A lone arginine stands among the strand residues that form most of this binding site, with isoleucines, leucines and aromatic rings spread across the surrounding surface. The site belongs to the target, 50S ribosomal protein L19 from Lactococcus, whose sequence here may cover only one domain.

Target sequence: MTQITIKNLITIDQQTETIHQTFSGDYYQKNQSHFLVYQNELAEKVVMKYDHEMLTITRFSTPSTLIKLHPKVSTQAVITTPVGQQVFDVKTKKHEMIPEGFKTDYEFFQGDTKIAQYALSVRFEEE

The starting design was a minibinder of 65 residues folded into three helices.

Starting sequence: MISRRARRLGERLILEVGRLALGGASLLRRAREAAERGENPRLARFYRAAVRKYSPVAERRLRRQ

Co-folded model of the target and the binder:
């Protein structure tokens, strides 16, 4: 079992708040890709796949959601709402691997309008 | 000019984005409670900023329906 610690600084309109969560889950590596797997506070499976280039987060909700975070490629996050899908543009400012984890900074946009920015830090420790 | 429906949808949108942003839904729930109770002014301001930022997004979505 692996202890996974998530810290995320979230800024919306100059207001910043911090997420700090710890989960028990699993870590494994396949080739250059690293995987962290856990259940979040809503009992949904989350898979974070990362390497030196990018991060992919998949949340196994109904429907599943996926976000790709790549510093060199603008991507999109698609969120299902009661009135259809909402698409946000995602710009990743920085992604780096650290000992037993990663840090990824990214921003959500609608058109040219920045909606929110995130500074995500994830670390794991074998138990 | 933001309708009540657009505000409610904006709050739902914030929750879904928060789930994707790894724990943001929990933060949003606490922030809403702070704003409703008049407690923790910093967290209440964060909630109001989130509602202000996402409600216009929801209104544009509703108009395309």
């Amino acid at each position: 079992m692996t202890q996974i610690t998530i810290k995320n600084l979230i800024t919306i309109d100059q207001q910043t708040e911090t997420i700090h969560q710890t989960f028990s889950g699993d870590y494994y590596q396949k080739n250059q890709s690293h995987f962290l797997v856990y259940q979040n506070e809503l009992a949904e499976k989350v898979v974070m796949k990362y390497d030196h280039e990018m991060l992919t987060i998949t949340r196994f909700s109904t429907p599943s959601t996926l976000i790709k975070l790549h510093p060199k490629v603008s991507t999109q996050a698609v969120i299902t709402t009661p009135v259809g899908q909402q698409v946000f543009d995602v710009k990743t400012k920085k992604h780096e691997m650290i000992p037993e984890g990663f840090k990824t900074d990214y921003e959500f946009f609608q058109g040219d309008t920045k909606i929110a920015q995130y500074a995500l830090s994830v670390r794991f420790e074998e138990e | 000019m933001i309708s009540r429906r657009a505000r409610r949808l904006g709050e739902r949108l914030i929750l879904e984005v928060g789930r994707l942003a790894l724990g943001g839904a929990s933060l949003l729930r606490r922030a809403r409670e702070a704003a409703e109770r008049g407690e923790n002014p910093r967290l209440a301001r964060f909630y109001r900023a989130a509602v202000r930022k996402y409600s216009p997004v929801a209104e544009r979505r509703l108009r395309r329906q």

All structures were computed, and every binding outcome is a prediction drawn from a modeled interface, not a measurement. Each trial made one or more replacements in the parent sequence, meaning the best design up to that point.

## Trial 1: Position 62

The L62Q variant was predicted to bind less well than the parent sequence. L62, in the binder's third helix, had packed against the target's V83, whereas glutamine found no lasting partner. A polar amide was probably a poor match for this nonpolar loop residue. Leucine stayed.

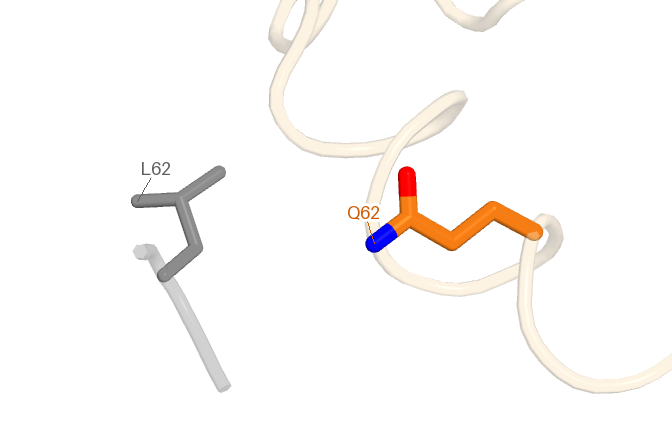
L62Q, with the old side chain in gray overlaid on the new pose and the new one in orange; target residues, blue in these close-ups, are too distant to appear. Here and below, any dashes link polar atoms that lie close in one sampled model; the text follows the consensus of the predictions, so the two can differ.

## Trial 2: Positions 23, 53 and 54

G23H/K53W/Y54L was expected to bind far less avidly than the parent sequence. The binder's K53 had formed a salt bridge with target D13, Y54 had rested on target F88 and I115, and the loop residue G23 had only grazed the surface. The variant yielded no reliable pose, so the cause could not be traced, and it was dropped.

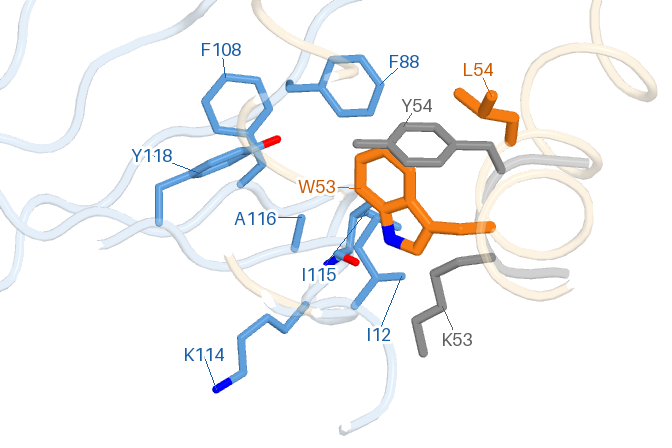
K53W/Y54L overlaid on the earlier pose, near target I12, F88 and I115.

## Trial 3: Positions 19, 27 and 45

Following R19I/L27A/R45T, the modeled complex showed impaired binding. Binder position 19 traded target L42 and R59 for target I10 and I19. Alanine at position 27 no longer reached target E17, while threonine at 45 settled against target Q15. Relieving the like-charge pairing of binder R19 with target R59 thus brought no net benefit in this combination, which was discarded.

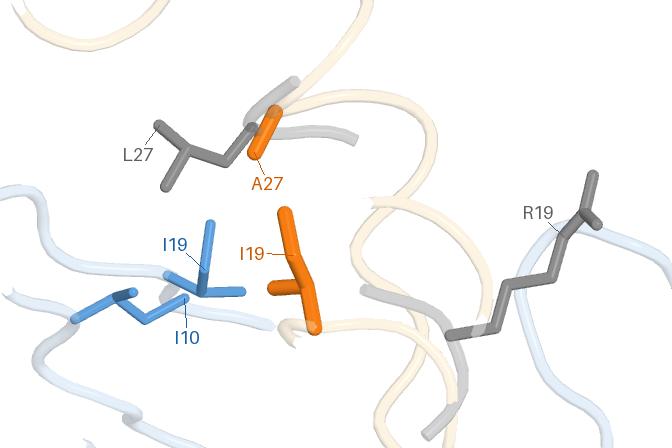
R19I/L27A near target I10 and I19, with the old binder overlaid on the new pose.

## Trial 4: Position 21

A21N was predicted to outperform the parent sequence. Alanine, in the loop after the binder's first helix, had touched target Y118 and made a backbone hydrogen bond to target N8. Asparagine kept both, hydrogen-bonded to target Y106 and Y118, and packed against Y106 and F108. Tyrosine hydroxyls offer polar partners within an aromatic patch, and the short amide apparently suited them. A21N was carried forward.

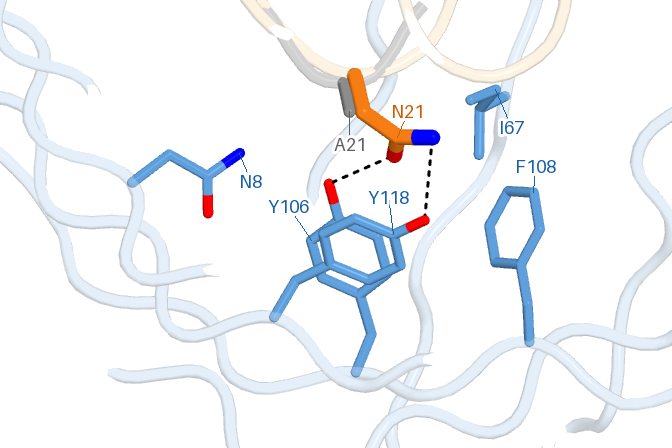
A21N with target N8, Y106, F108 and Y118.

## Trial 5: Position 17

Predicted binding was impaired in the V17I variant. Isoleucine, in the binder's first helix, met the same target residues as valine: I79, F88 and F108. The contacts did not explain the decline, though the extra carbon may have crowded a snug site. Valine stayed.

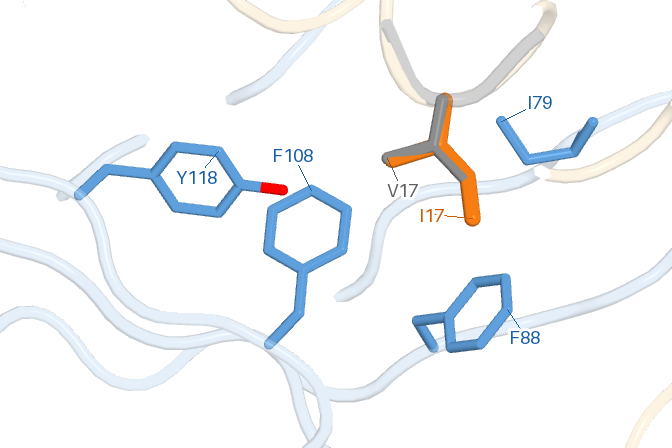
V17I with target I79, F88 and F108.

## Trial 6: Position 46

The F46H variant was predicted to bind less avidly than the parent sequence. F46, in the binder's third helix, had lain across target I10, I12, Q15, T16 and E17. Histidine kept all but T16 and hydrogen-bonded to the backbone of Q15. Its smaller, more polar ring presumably covered the isoleucines less well, and it was not kept.

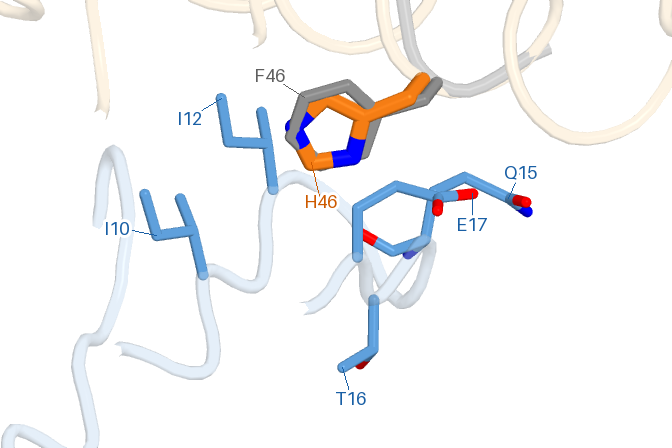
F46H with target I10, I12, Q15, T16 and E17.

## Trial 7: Position 46

With F46N, computed binding was severely impaired. No dependable pose emerged, leaving no new contacts to inspect. Asparagine is smaller than histidine and has no ring, so the result fitted a need for broad nonpolar coverage. Phenylalanine stayed.

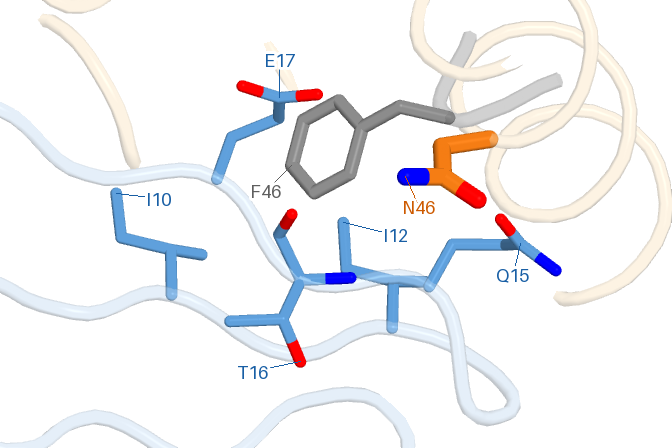
F46N overlaid on the earlier pose, beside target I10, I12 and Q15.

## Trial 8: Positions 9, 42 and 45

L9A/R42K/R45P was predicted to fall far short of the parent sequence. The binder's R42 had formed a salt bridge with target E17 and a hydrogen bond to the backbone of target T16; lysine merely packed against E17. Alanine at position 9 lost a faint contact with target T81 and V83. Proline, which lacks a backbone NH, may also have disturbed the third helix. Their effects could not be separated, and none was kept.

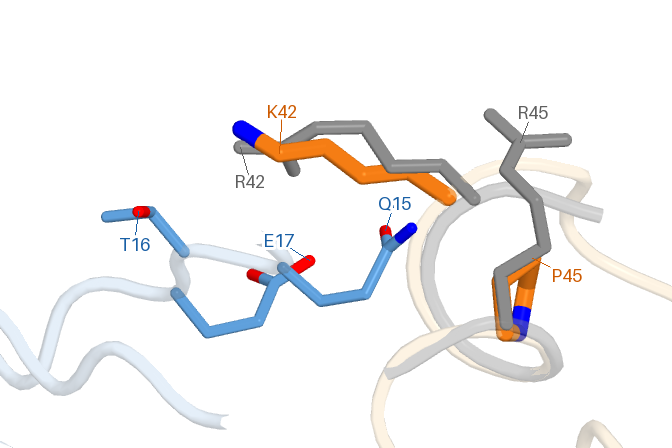
R42K/R45P with target Q15, T16 and E17.

## Trial 9: Position 28

The L28F variant showed improved predicted binding. Leucine, in the binder's second helix, had made no persistent contact, but phenylalanine reached target I12. The larger ring probably extended the nonpolar cover over a residue already touched by binder F46. L28F joined the parent sequence.

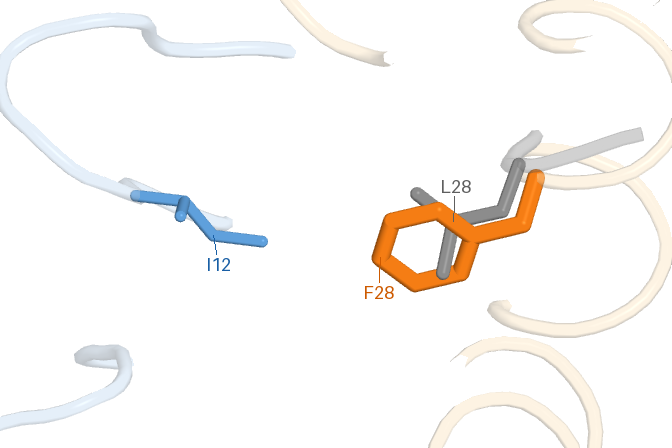
L28F with target I12.

## Trial 10: Position 17

V17L was expected to bind less avidly than the parent sequence. Leucine kept target I79 and F108 but lost F88, and the binder's N21 slipped off target F108. Both larger side chains had now fared worse, suggesting a space sized for valine, which stayed.

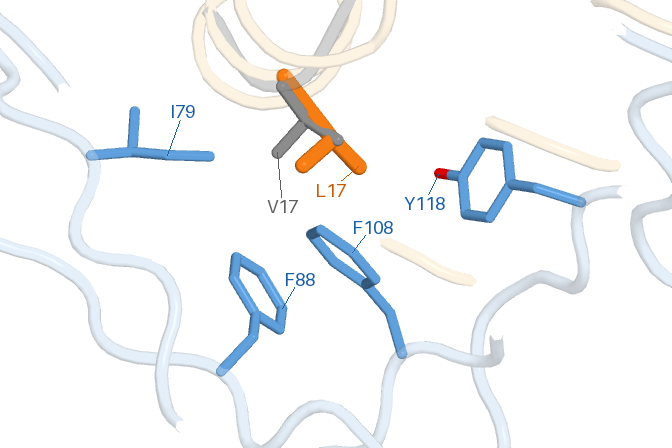
V17L with target I79, F88 and F108.

## Trial 11: Position 49

Following A49T, modeled binding was essentially unchanged. Threonine, in the binder's third helix, kept alanine's contacts with target I12 and Q15, touched D13 and hydrogen-bonded to Q15. Nearby, binder K53 gained a salt bridge to target D13 while binder R52 lost one. Extra contacts did not add up to a predicted gain, and the parent sequence stood.

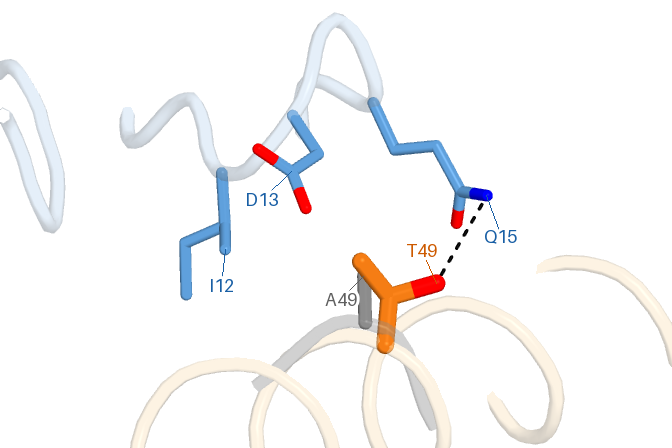
A49T with target I12, D13 and Q15.

## Trial 12: Position 12

R12Q was predicted to roughly match the parent sequence. Arginine, in the binder's first helix, had leaned on target P82, which glutamine only brushed. That contact seemed to matter little, and the replacement was not adopted.

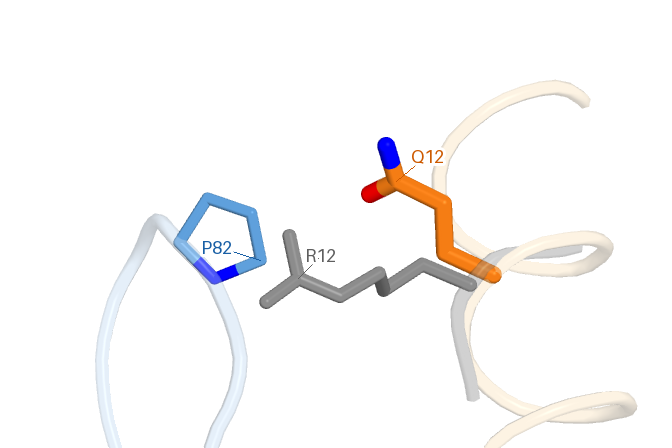
R12Q with target P82.

## Trial 13: Positions 21, 22 and 49

Predicted binding was weaker for N21A/L22Q/A49V. Returning binder position 21 to alanine removed the hydrogen bonds to target Y106 and Y118. Glutamine at position 22 hydrogen-bonded to target Y38 but gave up leucine's packing on target I57 and L120, while valine at 49 added target D13. Trial 4 suggested that losing asparagine contributed, though the others may have too. The set was dropped.

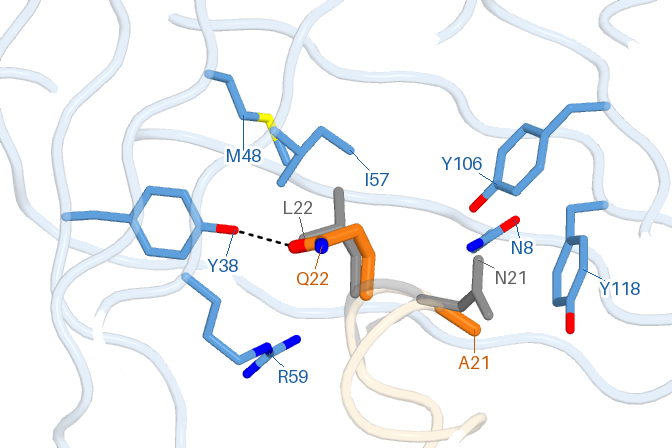
N21A/L22Q with target Y38, I57, Y106 and Y118.

## Trial 14: Position 26

The S26E variant was expected to bind about as well as the parent sequence. Serine, in the binder's second helix, had touched target E41. Glutamate packed on target I19 and hydrogen-bonded to target Q21, but its negative charge lay near E41, which may have offset the gains. The parent sequence stood.

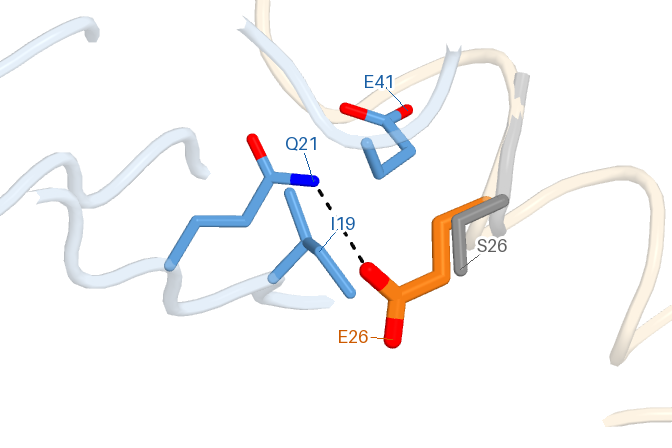
S26E with target I19, Q21 and E41.

## Trial 15: Position 46

Following F46R, the complex showed greatly impaired predicted binding. Arginine hydrogen-bonded to the backbone of target I10 and Q15 but packed only against E17. As with the other polar replacements here, poorer cover of the target's isoleucines was the likely cost. Phenylalanine stayed.

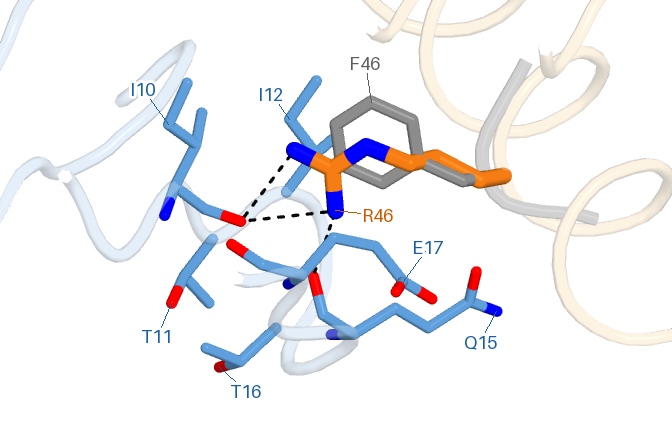
F46R with target I10, I12, Q15 and E17.

## Trial 16: Position 42

R42H was computed to be on a par with the parent sequence. The binder's salt bridge to target E17 gave way to a hydrogen bond and packing against the same residue. A full positive charge therefore seemed dispensable here. The replacement was not adopted.

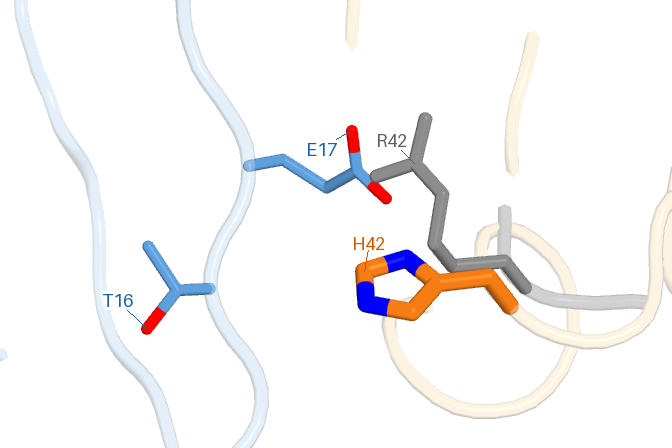
R42H with target T16 and E17.

## Trial 17: Positions 22, 57 and 65

Predicted binding was sharply impaired in the L22Y/V57S/Q65F variant. Tyrosine at binder position 22 kept target I57 but exchanged I6 and L120 for V46 and R59. Serine at 57 replaced valine's packing on target Q86, F88 and Q110 with a hydrogen bond to Q86, and the terminal phenylalanine found no stable partner. Disturbed nonpolar packing was a plausible cause, though no replacement was isolated. None was kept.

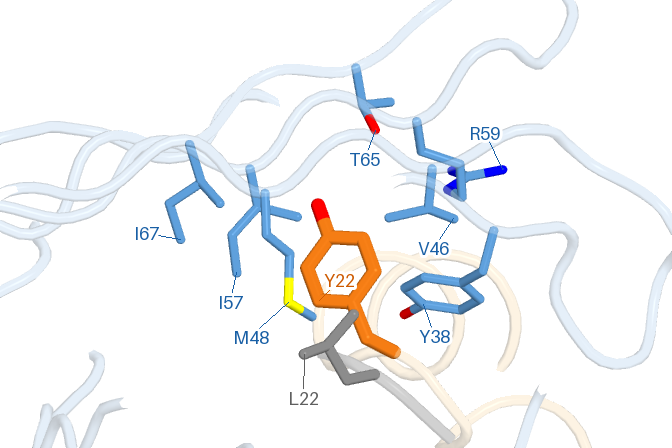
L22Y with target V46, I57 and R59.

## Trial 18: Positions 26, 49 and 61

S26E/A49T/R61L was expected to bind more avidly than the parent sequence. The binder's E26 and T49 again hydrogen-bonded to target Q21 and Q15, respectively, and the close approach of E26 to target E41 was no longer seen. Leucine at position 61, in the third helix, kept arginine's contact with target V83 but lost its hydrogen bond to the backbone of target Q85.

Leucine may have suited the nonpolar V83 better. However, R61L was never tried alone, so the gain could also have come from combining replacements that had been neutral singly. All three were carried forward.

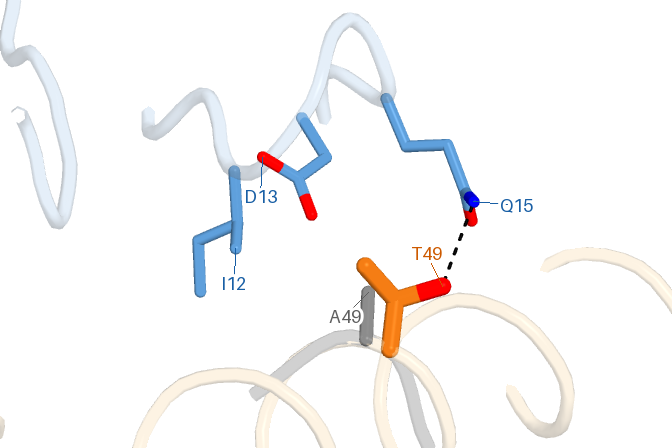
A49T with target I12, D13 and Q15.

## Trial 19: Position 12

With R12Q, the new parent sequence showed essentially unchanged predicted binding. Glutamine again only skimmed target P82, and a salt bridge appearing between binder E16 and target R59 brought no evident benefit. Arginine stayed.

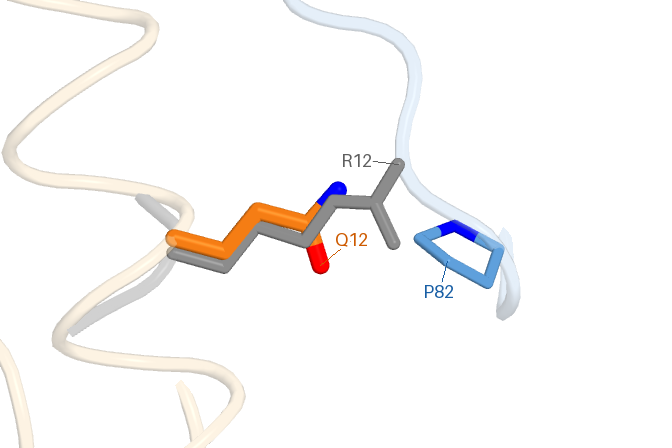
R12Q beside target P82.

## What the predictions favor

The best design came from trial 18 and carried A21N/S26E/L28F/A49T/R61L. It was predicted to bind far better than the starting design, with a confidently modeled interface.

Final sequence: MISRRARRLGERLILEVGRLNLGGAELFRRAREAAERGENPRLARFYRTAVRKYSPVAERLLRRQ

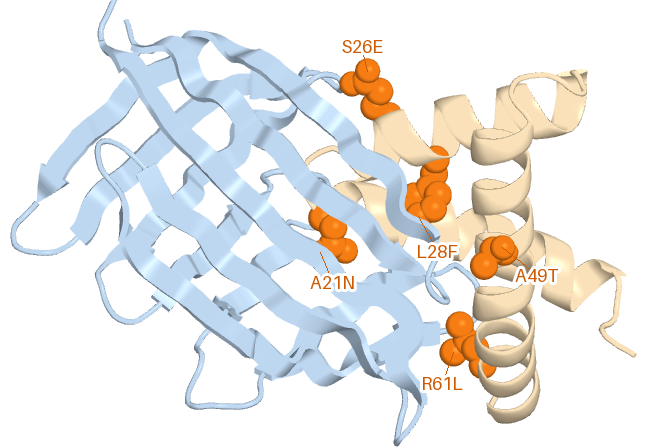
The final complex, with the target in pale blue, the binder in pale orange and side chains that differ from the start as orange spheres.

The predictions favored well-fitted nonpolar side chains at the heart of this interface. The target's I10 and I12 were best covered by phenylalanine at binder position 46, with another at 28 reaching I12. Valine at binder position 17 suited target I79, F88 and F108, and leucines at 61 and 62 covered target V83. The binder's L22, K53, Y54 and V57 also looked worth keeping, although they were only changed in groups.

Among polar replacements, the clearest predicted benefit came from asparagine at binder position 21, which paired with target Y106 and Y118 while packing against their rings. Glutamate at 26 and threonine at 49 were favored only as a set with leucine at 61, and positions 12 and 42 tolerated the polar alternatives tried singly. The predictions argued against enlarging position 17, placing glutamine at 62, or trading the nonpolar ring at 46 for a polar side chain, even one that made new hydrogen bonds.